# Reading a minibinder interface on a DUF2019 protein

A tryptophan at the very end of the chain marks this binding site, which spreads across helices and loops of a DUF2019 domain-containing protein from Actinomycetes. The binder is a 92-residue miniprotein. All structures and effects on binding here are computed predictions, not measurements.

Target: MTSSVPPDVPALIERYEALAVAWDTEAVAKRANKIFDQLHAIALHLRPDAEGRKRLEALLAHPNRGVRLKAAGDCLAWASPAAVSALEELVTPRGRHSLSAETTLQEFRAGRMSVDW

Starting binder: MKIEAKLIRKPDGIVVIVHFGKIKYVAKKDNVGYIGVMEYDEKGYARRSRGAPVGSDAKSVAKAIIKLMKFLVEITEEDIEELYKKLMKVLS

Structure prediction before any mutation:
């Protein structure tokens, strides 16, 4: 008997969203890094799955700017046009995460974004 | 850890480049009170970033860069002290 069954895509997206909100507000770096690792693992699981990619792209419209930034970064792994648009919308007007979005977009367009980790 | 810092002033803000060992961190601060730090891997590819609001003075900027780097890399108290000194040198 295997030790577990992989969670389905809807469950993973609910978990990702909750973790991304927590990640955006976590003040203690060590705890934030543990949350980031979980988000990264979920993104890696969703990346090869068509429904996973679609559902992650739905988070690009999330009201929380930190969730939008994190999801956009993960969706660049398949060059999502929606992720590029979400990053552009984070750049202007200026606010929380604008500089991260701008730099991410610049590096992606220049072909300097790491997508294999 | 080998630490170097460099400042580039631009019309729309400043850029602070921090070399921390073999990893580069590029902090960008705009003129409206935000700062973001991007981590680059050893090959020069961008990996991930963190951002925060920041004051305009050198101490606020240096502390923000250190705070954001703590979200990107494990950094010892000794390295924090050296980084702060190097940041204050270029920001002042």
């Amino acid at each position: 008997m295997t030790s577990s069954v992989p969670p389905d895509v809807p469950a993973l997206i609910e978990r990702y969203e909750a973790l991304a909100v927590a990640w955006d507000t976590e003040a203690v770096a060590k705890r934030a890094n543990k949350i980031f690792d979980q988000l990264h693992a979920i993104a890696l699981h969703l990346r090869p799955d068509a429904e996973g990619r679609k559902r992650l792209e739905a988070l690009l419209a999330h009201p929380n700017r930190g969730v939008r930034l994190k999801a956009a970064g993960d969706c660049l792994a398949w060059a999502s046009p929606a992720a590029v648009s979400a990053l552009e919308e984070l750049v202007t007007p200026r606010g929380r995460h604008s500089l991260s979005a701008e730099t991410t977009l610049q590096e992606f367009r220049a072909g300097r974004m790491s997508v294999d980790w | 850890m080998k630490i170097e810092a460099k400042l580039i002033r631009k019309p729309d803000g400043i850029v602070v480049i921090v070399h921390f060992g073999k990893i580069k961190y590029v902090a960008k601060k705009d003129n409206v009170g935000y700062i973001g730090v991007m981590e680059y891997d050893e090959k020069g590819y961008a990996r991930r970033s963190r951002g925060a609001p920041v004051g305009s003075d050198a101490k606020s900027v240096a502390k923000a860069i250190i705070k954001l780097m703590k979200f990107l890399v494990e950094i010892t108290e000794e390295d924090i002290e050296e980084l702060y000194k190097k940041l204050m040198k270029v920001l002042s």

Each round edits the binder and is compared with the working design, the best one so far.

## The strands and the helix beside them

Does G36S+Y45L+A46R+R47V gain or lose predicted affinity? Binder G36 grazes target L99. On strand 5, Y45 rests against target R112 and S114, A46 meets E107 and pairs its backbone with R112 and S114, and R47 lies on W117.

It loses heavily, and no reliable complex emerges. Disturbing three neighbors may unseat the strand from the target's tail, though no single edit can be blamed.

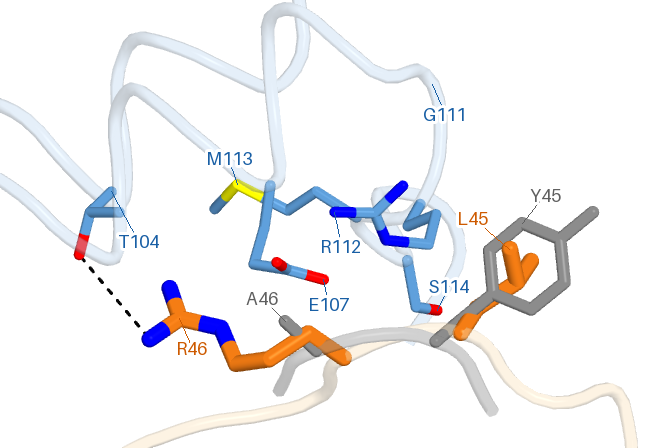
A46R and Y45L near target E107, R112, M113 and S114, with old side chains gray, new ones orange and target residues blue. Dashes in these pictures mark polar contacts in a single prediction; a bond that most other predictions lack is treated as absent in the text.

Is K70R+F71I predicted to bind more strongly? In helix 1, binder K70 brushes target A29 and N33, while F71 covers A27, A29 and A32.

No, it appears to bind more weakly. Both new side chains only skim the target, although binder R50 gains a hydrogen bond to target W23's backbone. Isoleucine probably covers the alanines less well than a flat ring.

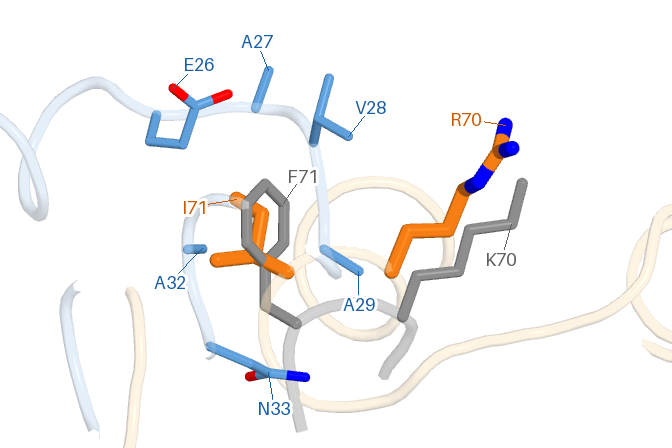
F71I and K70R beside target A27, A29, A32 and N33.

Does Y40G bring about stronger predicted binding? Binder Y40, on strand 4, both leans on and hydrogen-bonds to target E107.

No, modelled binding weakens sharply, and the binder's placement becomes uncertain. Glycine removes the ring and hydroxyl and may also loosen the strand.

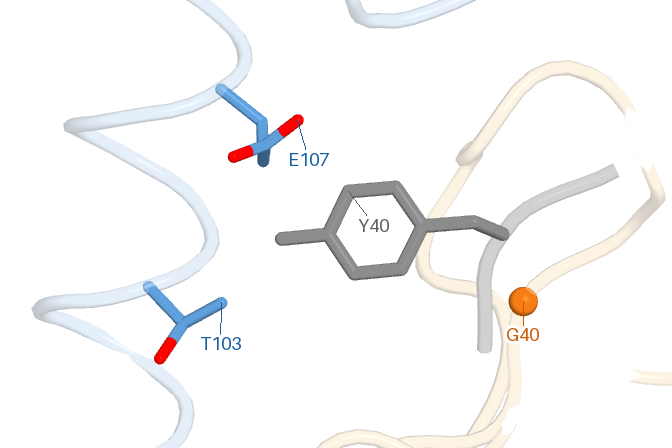
Y40G near target T103 and E107.

Is I35Q+M38Q+R48E+R50E predicted to strengthen or weaken binding? Binder I35 grazes target L99, M38 covers T103 and T104, R48 meets F36 and W117, and R50 rests on W23.

It is predicted to weaken it greatly, leaving no dependable pose. Glutamates probably suit these aromatic rings poorly compared with arginines, and the glutamines sacrifice hydrophobic surface.

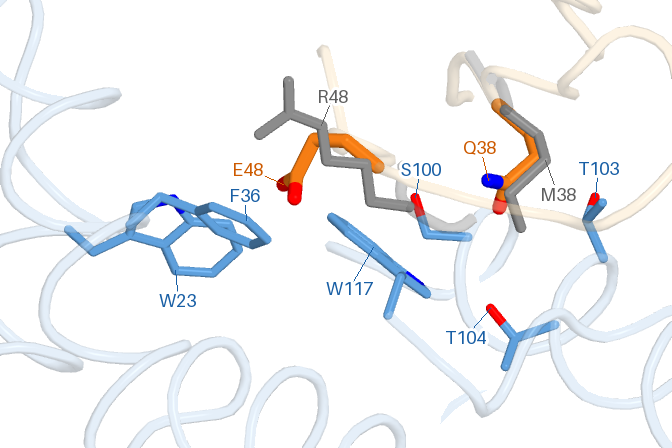
M38Q and R48E, overlaid on the working design's pose, near target F36, T103, T104 and W117.

What does V32T+A46D+K70I+F71L do to predicted affinity? Binder V32 has no steady contact, A46 sits against target E107 and the tail backbone, and K70 and F71 face the region around A29.

It lowers it steeply, with no trustworthy docking. Aspartate beside target E107 could be repelled, but the other edits may contribute.

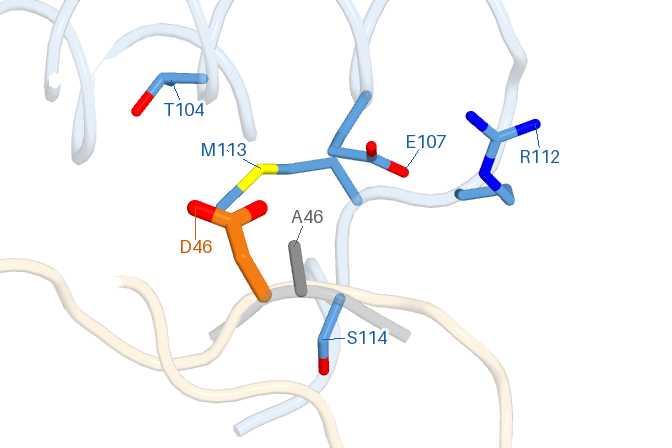
A46D, overlaid on the working design's pose, near target E107, R112 and S114.

## The aromatic patch and the loop edge

Does R50V gain or lose predicted affinity? Binder R50 lies against target W23.

It loses affinity in the model. Valine still touches W23, and its backbone hydrogen-bonds to target S100. Arginine's reach or charged tip may supply something that simple packing cannot.

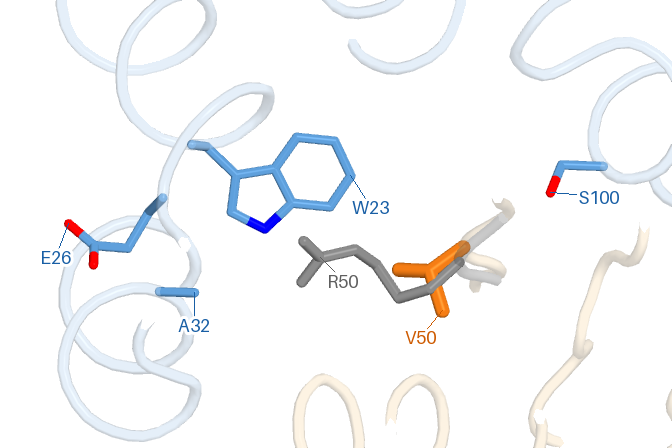
R50V among target W23, E26, A32 and S100.

Is K28E+D30K+Y34F+F71I predicted to bind more strongly? Binder K28 hydrogen-bonds to target Q106, D30 forms a salt bridge with R94 and touches L99, Y34 rests on G95, and F71 covers the alanines.

No, it appears far weaker, and its position is unresolved. Among several possible causes, D30K replaces an attraction to target R94 with like charges.

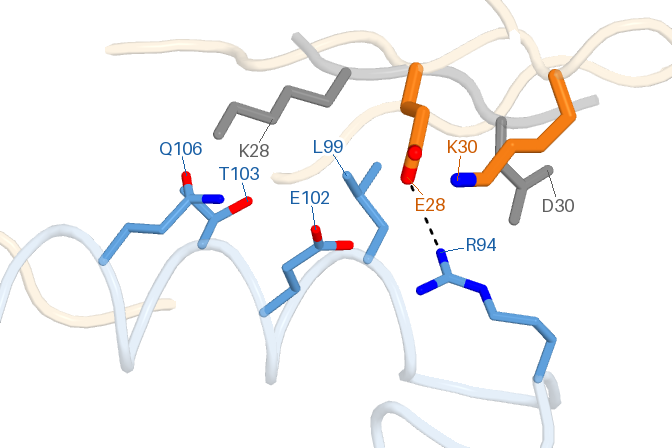
K28E and D30K near target R94, L99 and Q106.

Does R48M+S49A bring about stronger predicted binding? Binder R48 contacts target F36 and W117, and S49 nestles against S100 with a hydrogen bond.

No, computed binding weakens greatly. Methionine meets target W23 instead, and alanine, lacking a hydroxyl, hardly reaches S100. Either loss could matter.

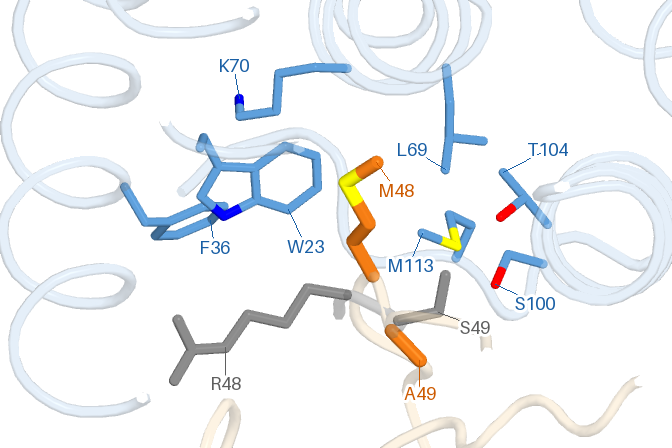
R48M and S49A near target W23, F36 and S100.

Is I23K+Y34F predicted to strengthen or weaken binding? Binder I23, on strand 3, makes no lasting target contact, while Y34 lies over target G95.

It is predicted to strengthen it, and both edits enter the working design. K23 stays clear of the target, while F34 touches L99 as well as G95. Shedding the hydroxyl may help the ring settle against leucine, although an indirect effect of K23 remains possible.

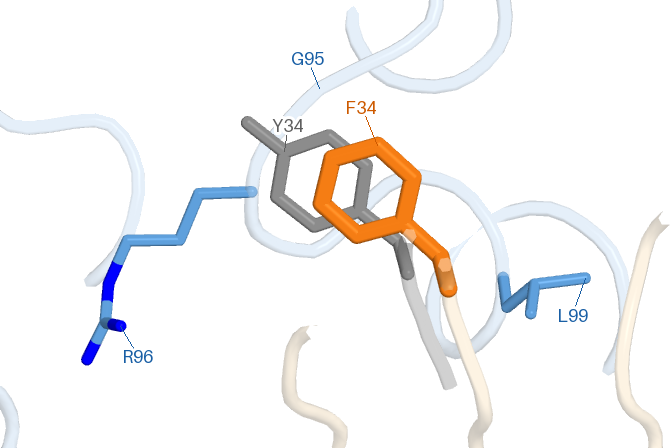
Y34F beside target G95, R96 and L99.

## The alanine patch and the central face

What does F71L do to predicted affinity? Binder F71 now rests on target A29 and A32.

It lowers it. Leucine retains only A29. Alanines offer a shallow surface, which a broad ring probably spans better than a branched chain, consistent with the earlier isoleucine variants.

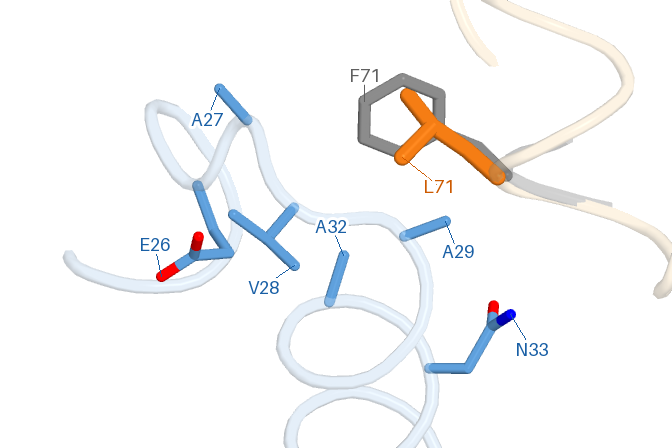
F71L near target A27, A29 and A32.

Does K28Q+M38Y+A46S+F71Y gain or lose predicted affinity? Binder K28 bonds to target Q106, M38 covers T103 and T104, A46 touches E107 and M113 while pairing with the tail, and F71 meets A29 and A32.

It loses a great deal, and no convincing arrangement is found. A rigid tyrosine might crowd the threonines that flexible methionine accommodates, but the edits cannot be separated.

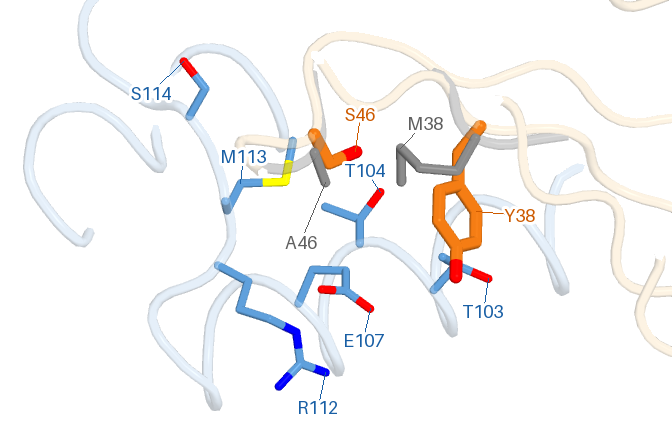
A46S and M38Y, overlaid on the working design's pose, near target T103, T104, E107 and M113.

## Around target W23 and L99

Is F34Q+R50Y predicted to bind more strongly? Binder F34 lies across target G95 and L99, and R50 against W23.

No, it appears much weaker. Glutamine only brushes target G95, R96 and L99, while tyrosine packs against W23 and hydrogen-bonds to it. That bond seemingly cannot offset losing the ring at 34, the arginine at 50, or both.

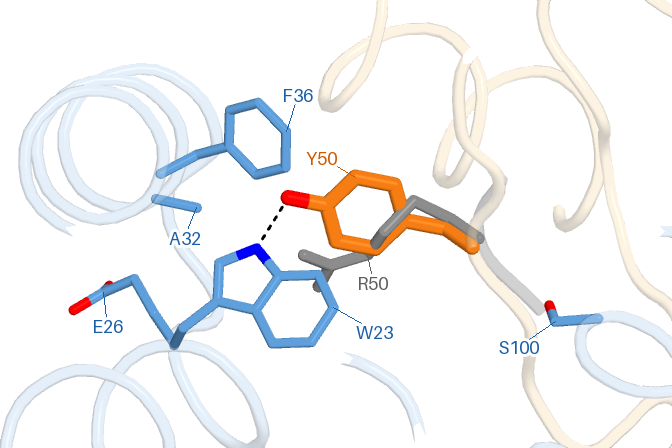
R50Y near target W23, E26 and F36.

Does R50M bring about stronger predicted binding? Here the arginine on target W23 changes alone.

No, modelled binding falls sharply. Methionine keeps the W23 contact, and new backbone hydrogen bonds link binder M50 to target S100 and binder K70 to target N33. These contacts do not explain the drop. Since both valine and the longer methionine fall short, arginine's charged, hydrogen-bonding tip is probably what matters.

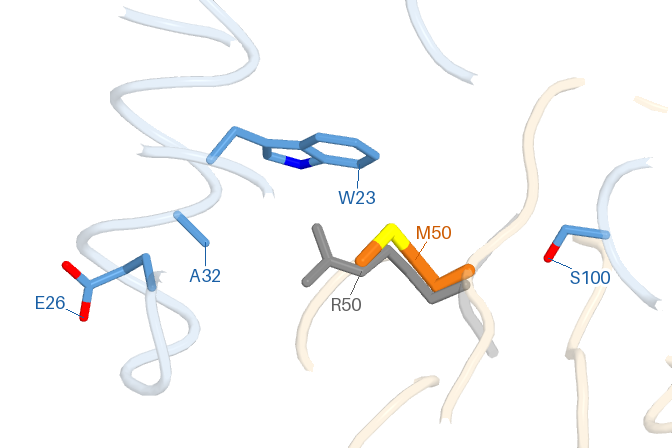
R50M among target W23, E26, A32 and S100.

Is G36A predicted to strengthen or weaken binding? Binder G36, on strand 4, makes only glancing contact with target L99.

It is predicted to strengthen it, so the working design takes A36. The added methyl group sits against L99, probably filling a small hydrophobic gap. Alanine may also steady the strand, being less flexible than glycine.

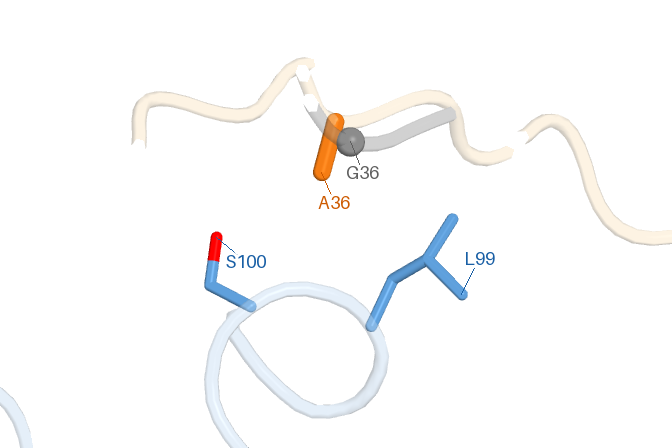
G36A beside target L99 and S100.

## The target's tail and the binder's periphery

What does Y45F+R48F do to predicted affinity? Binder Y45 lies along target R112, M113 and S114, while R48 meets F36 and W117.

It lowers it. F45 keeps the same partners, but F48 leaves W117 and contacts target W23, F36 and K70. The binder's own K70 gains a backbone hydrogen bond to target N33. Losing W117, as methionine at 48 also does, is a plausible cause, though the missing hydroxyl at 45 could contribute.

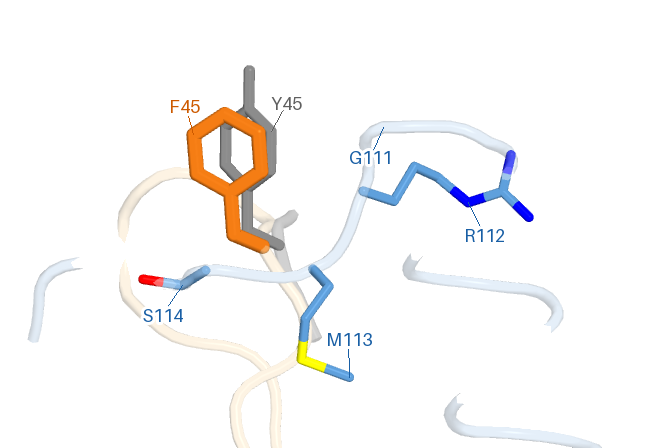
Y45F alongside target R112, M113 and S114.

Does S56D+K67N+T76S+M88I gain or lose predicted affinity? Binder S56 and T76 lie in loops, K67 in helix 1 and M88 in helix 2, none in steady contact with the target.

It gains affinity in the model, and all four edits are kept. The new residues also stay off the target. Elsewhere, binder V32 now touches target R94 and F34 reaches R96, while R50 stops packing against W23. A subtle shift in fold or seating may be responsible, but no individual edit can be credited.

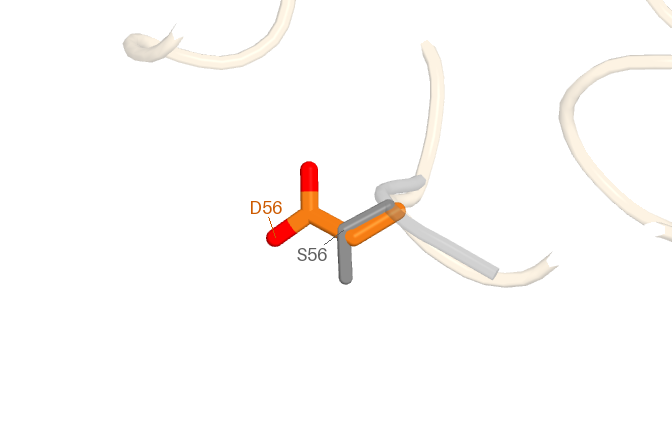
S56D, with no target residue close enough to be drawn.

## The flanks of the binder's sheet

Is R47Y+F71Y predicted to bind more strongly? Binder R47 rests on target W117, and F71 now spans A27, V28, A29 and A32.

No, it appears far weaker. Y47 keeps W117. Y71 touches A29 and A32, hydrogen-bonds to the backbone of target E26 and A27, and bonds through its own backbone to N33. Binder R50 regains packing on W23 but loses a hydrogen bond to E26's backbone, while R48 loses W117 and S49 stops packing on S100. The tyrosines may gain local contacts at the price of shifting strand 5.

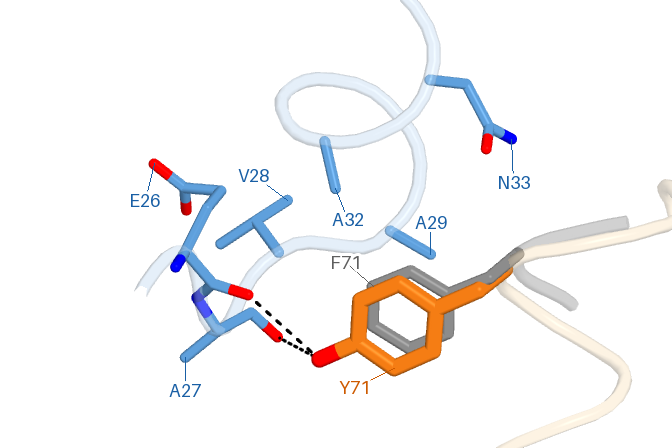
F71Y near target E26, A27, A29, A32 and N33.

Does F34L+I35N+A46Y+F71M bring about stronger predicted binding? Binder F34 covers target R94, G95 and R96, I35 grazes L99, A46 meets E107 and M113 beside its backbone pairing, and F71 spans the alanine patch.

No, computed binding weakens greatly. L34 touches G95 and L99, N35 still grazes L99, and M71 keeps only A27 and A29. Y46 retains alanine's contacts and adds T103 and T104, hydrogen-bonding to the latter. Binder R50 again packs on W23, but K28's bond to Q106 disappears, as does the packing of V32 on R94 and S49 on S100. Bulk at 46 may displace the sheet, while losing two phenylalanines probably thins the packing.

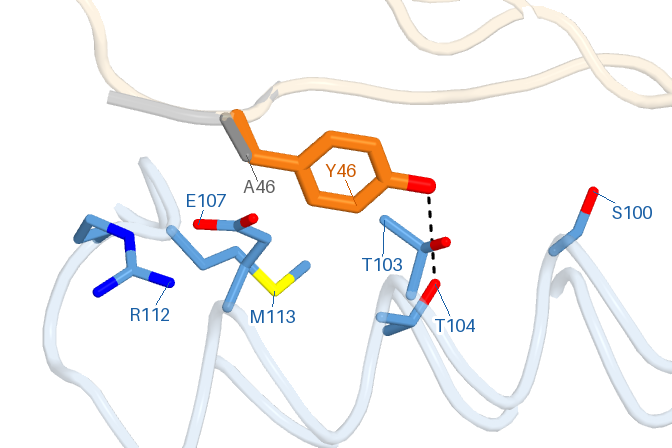
A46Y near target T103, T104, E107 and M113.

## What this target wants

The best design is the starting binder with I23K+Y34F+G36A+S56D+K67N+T76S+M88I. It is predicted to bind far better than the start, with a confidently modelled interface.

Final binder: MKIEAKLIRKPDGIVVIVHFGKKKYVAKKDNVGFIAVMEYDEKGYARRSRGAPVGDDAKSVAKAIINLMKFLVEISEEDIEELYKKLIKVLS

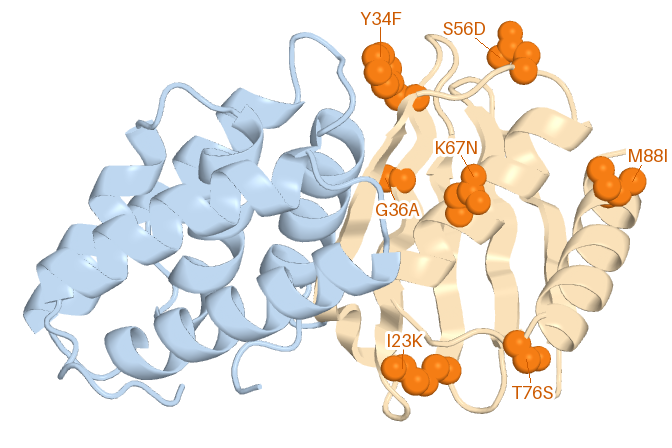
The whole final complex, with the target pale blue, the binder pale orange and side chains that differ from the start as orange spheres.

The predictions favor a binder strand paired with the target's tail. Binder A46 supplies backbone hydrogen bonds to target R112 and S114, flanked by Y45 along the tail and arginines at 47 and 48 on W117, the latter also meeting F36. S49 bonds to target S100. Every variant altering positions 45 to 49 fares worse, though always with several edits at once.

Single edits give the clearest predicted preferences: tyrosine at binder position 40 for target E107, alanine over glycine at 36 for L99, phenylalanine at 71 for the alanine patch, and arginine at 50, which ends up hydrogen-bonding to the backbone of W23 and E26. Combined edits suggest keeping phenylalanine at 34 over target R94 to R96, methionine at 38 over the threonines, lysine at 28 for Q106 and aspartate at 30 for R94.

The predictions disfavor charge reversals at the interface, larger residues at 46, hydrophobic stand-ins for the arginines and aliphatic replacements for the rings. Extra hydrogen bonds do not reliably help, so they favor small refinements that preserve how the binder already sits.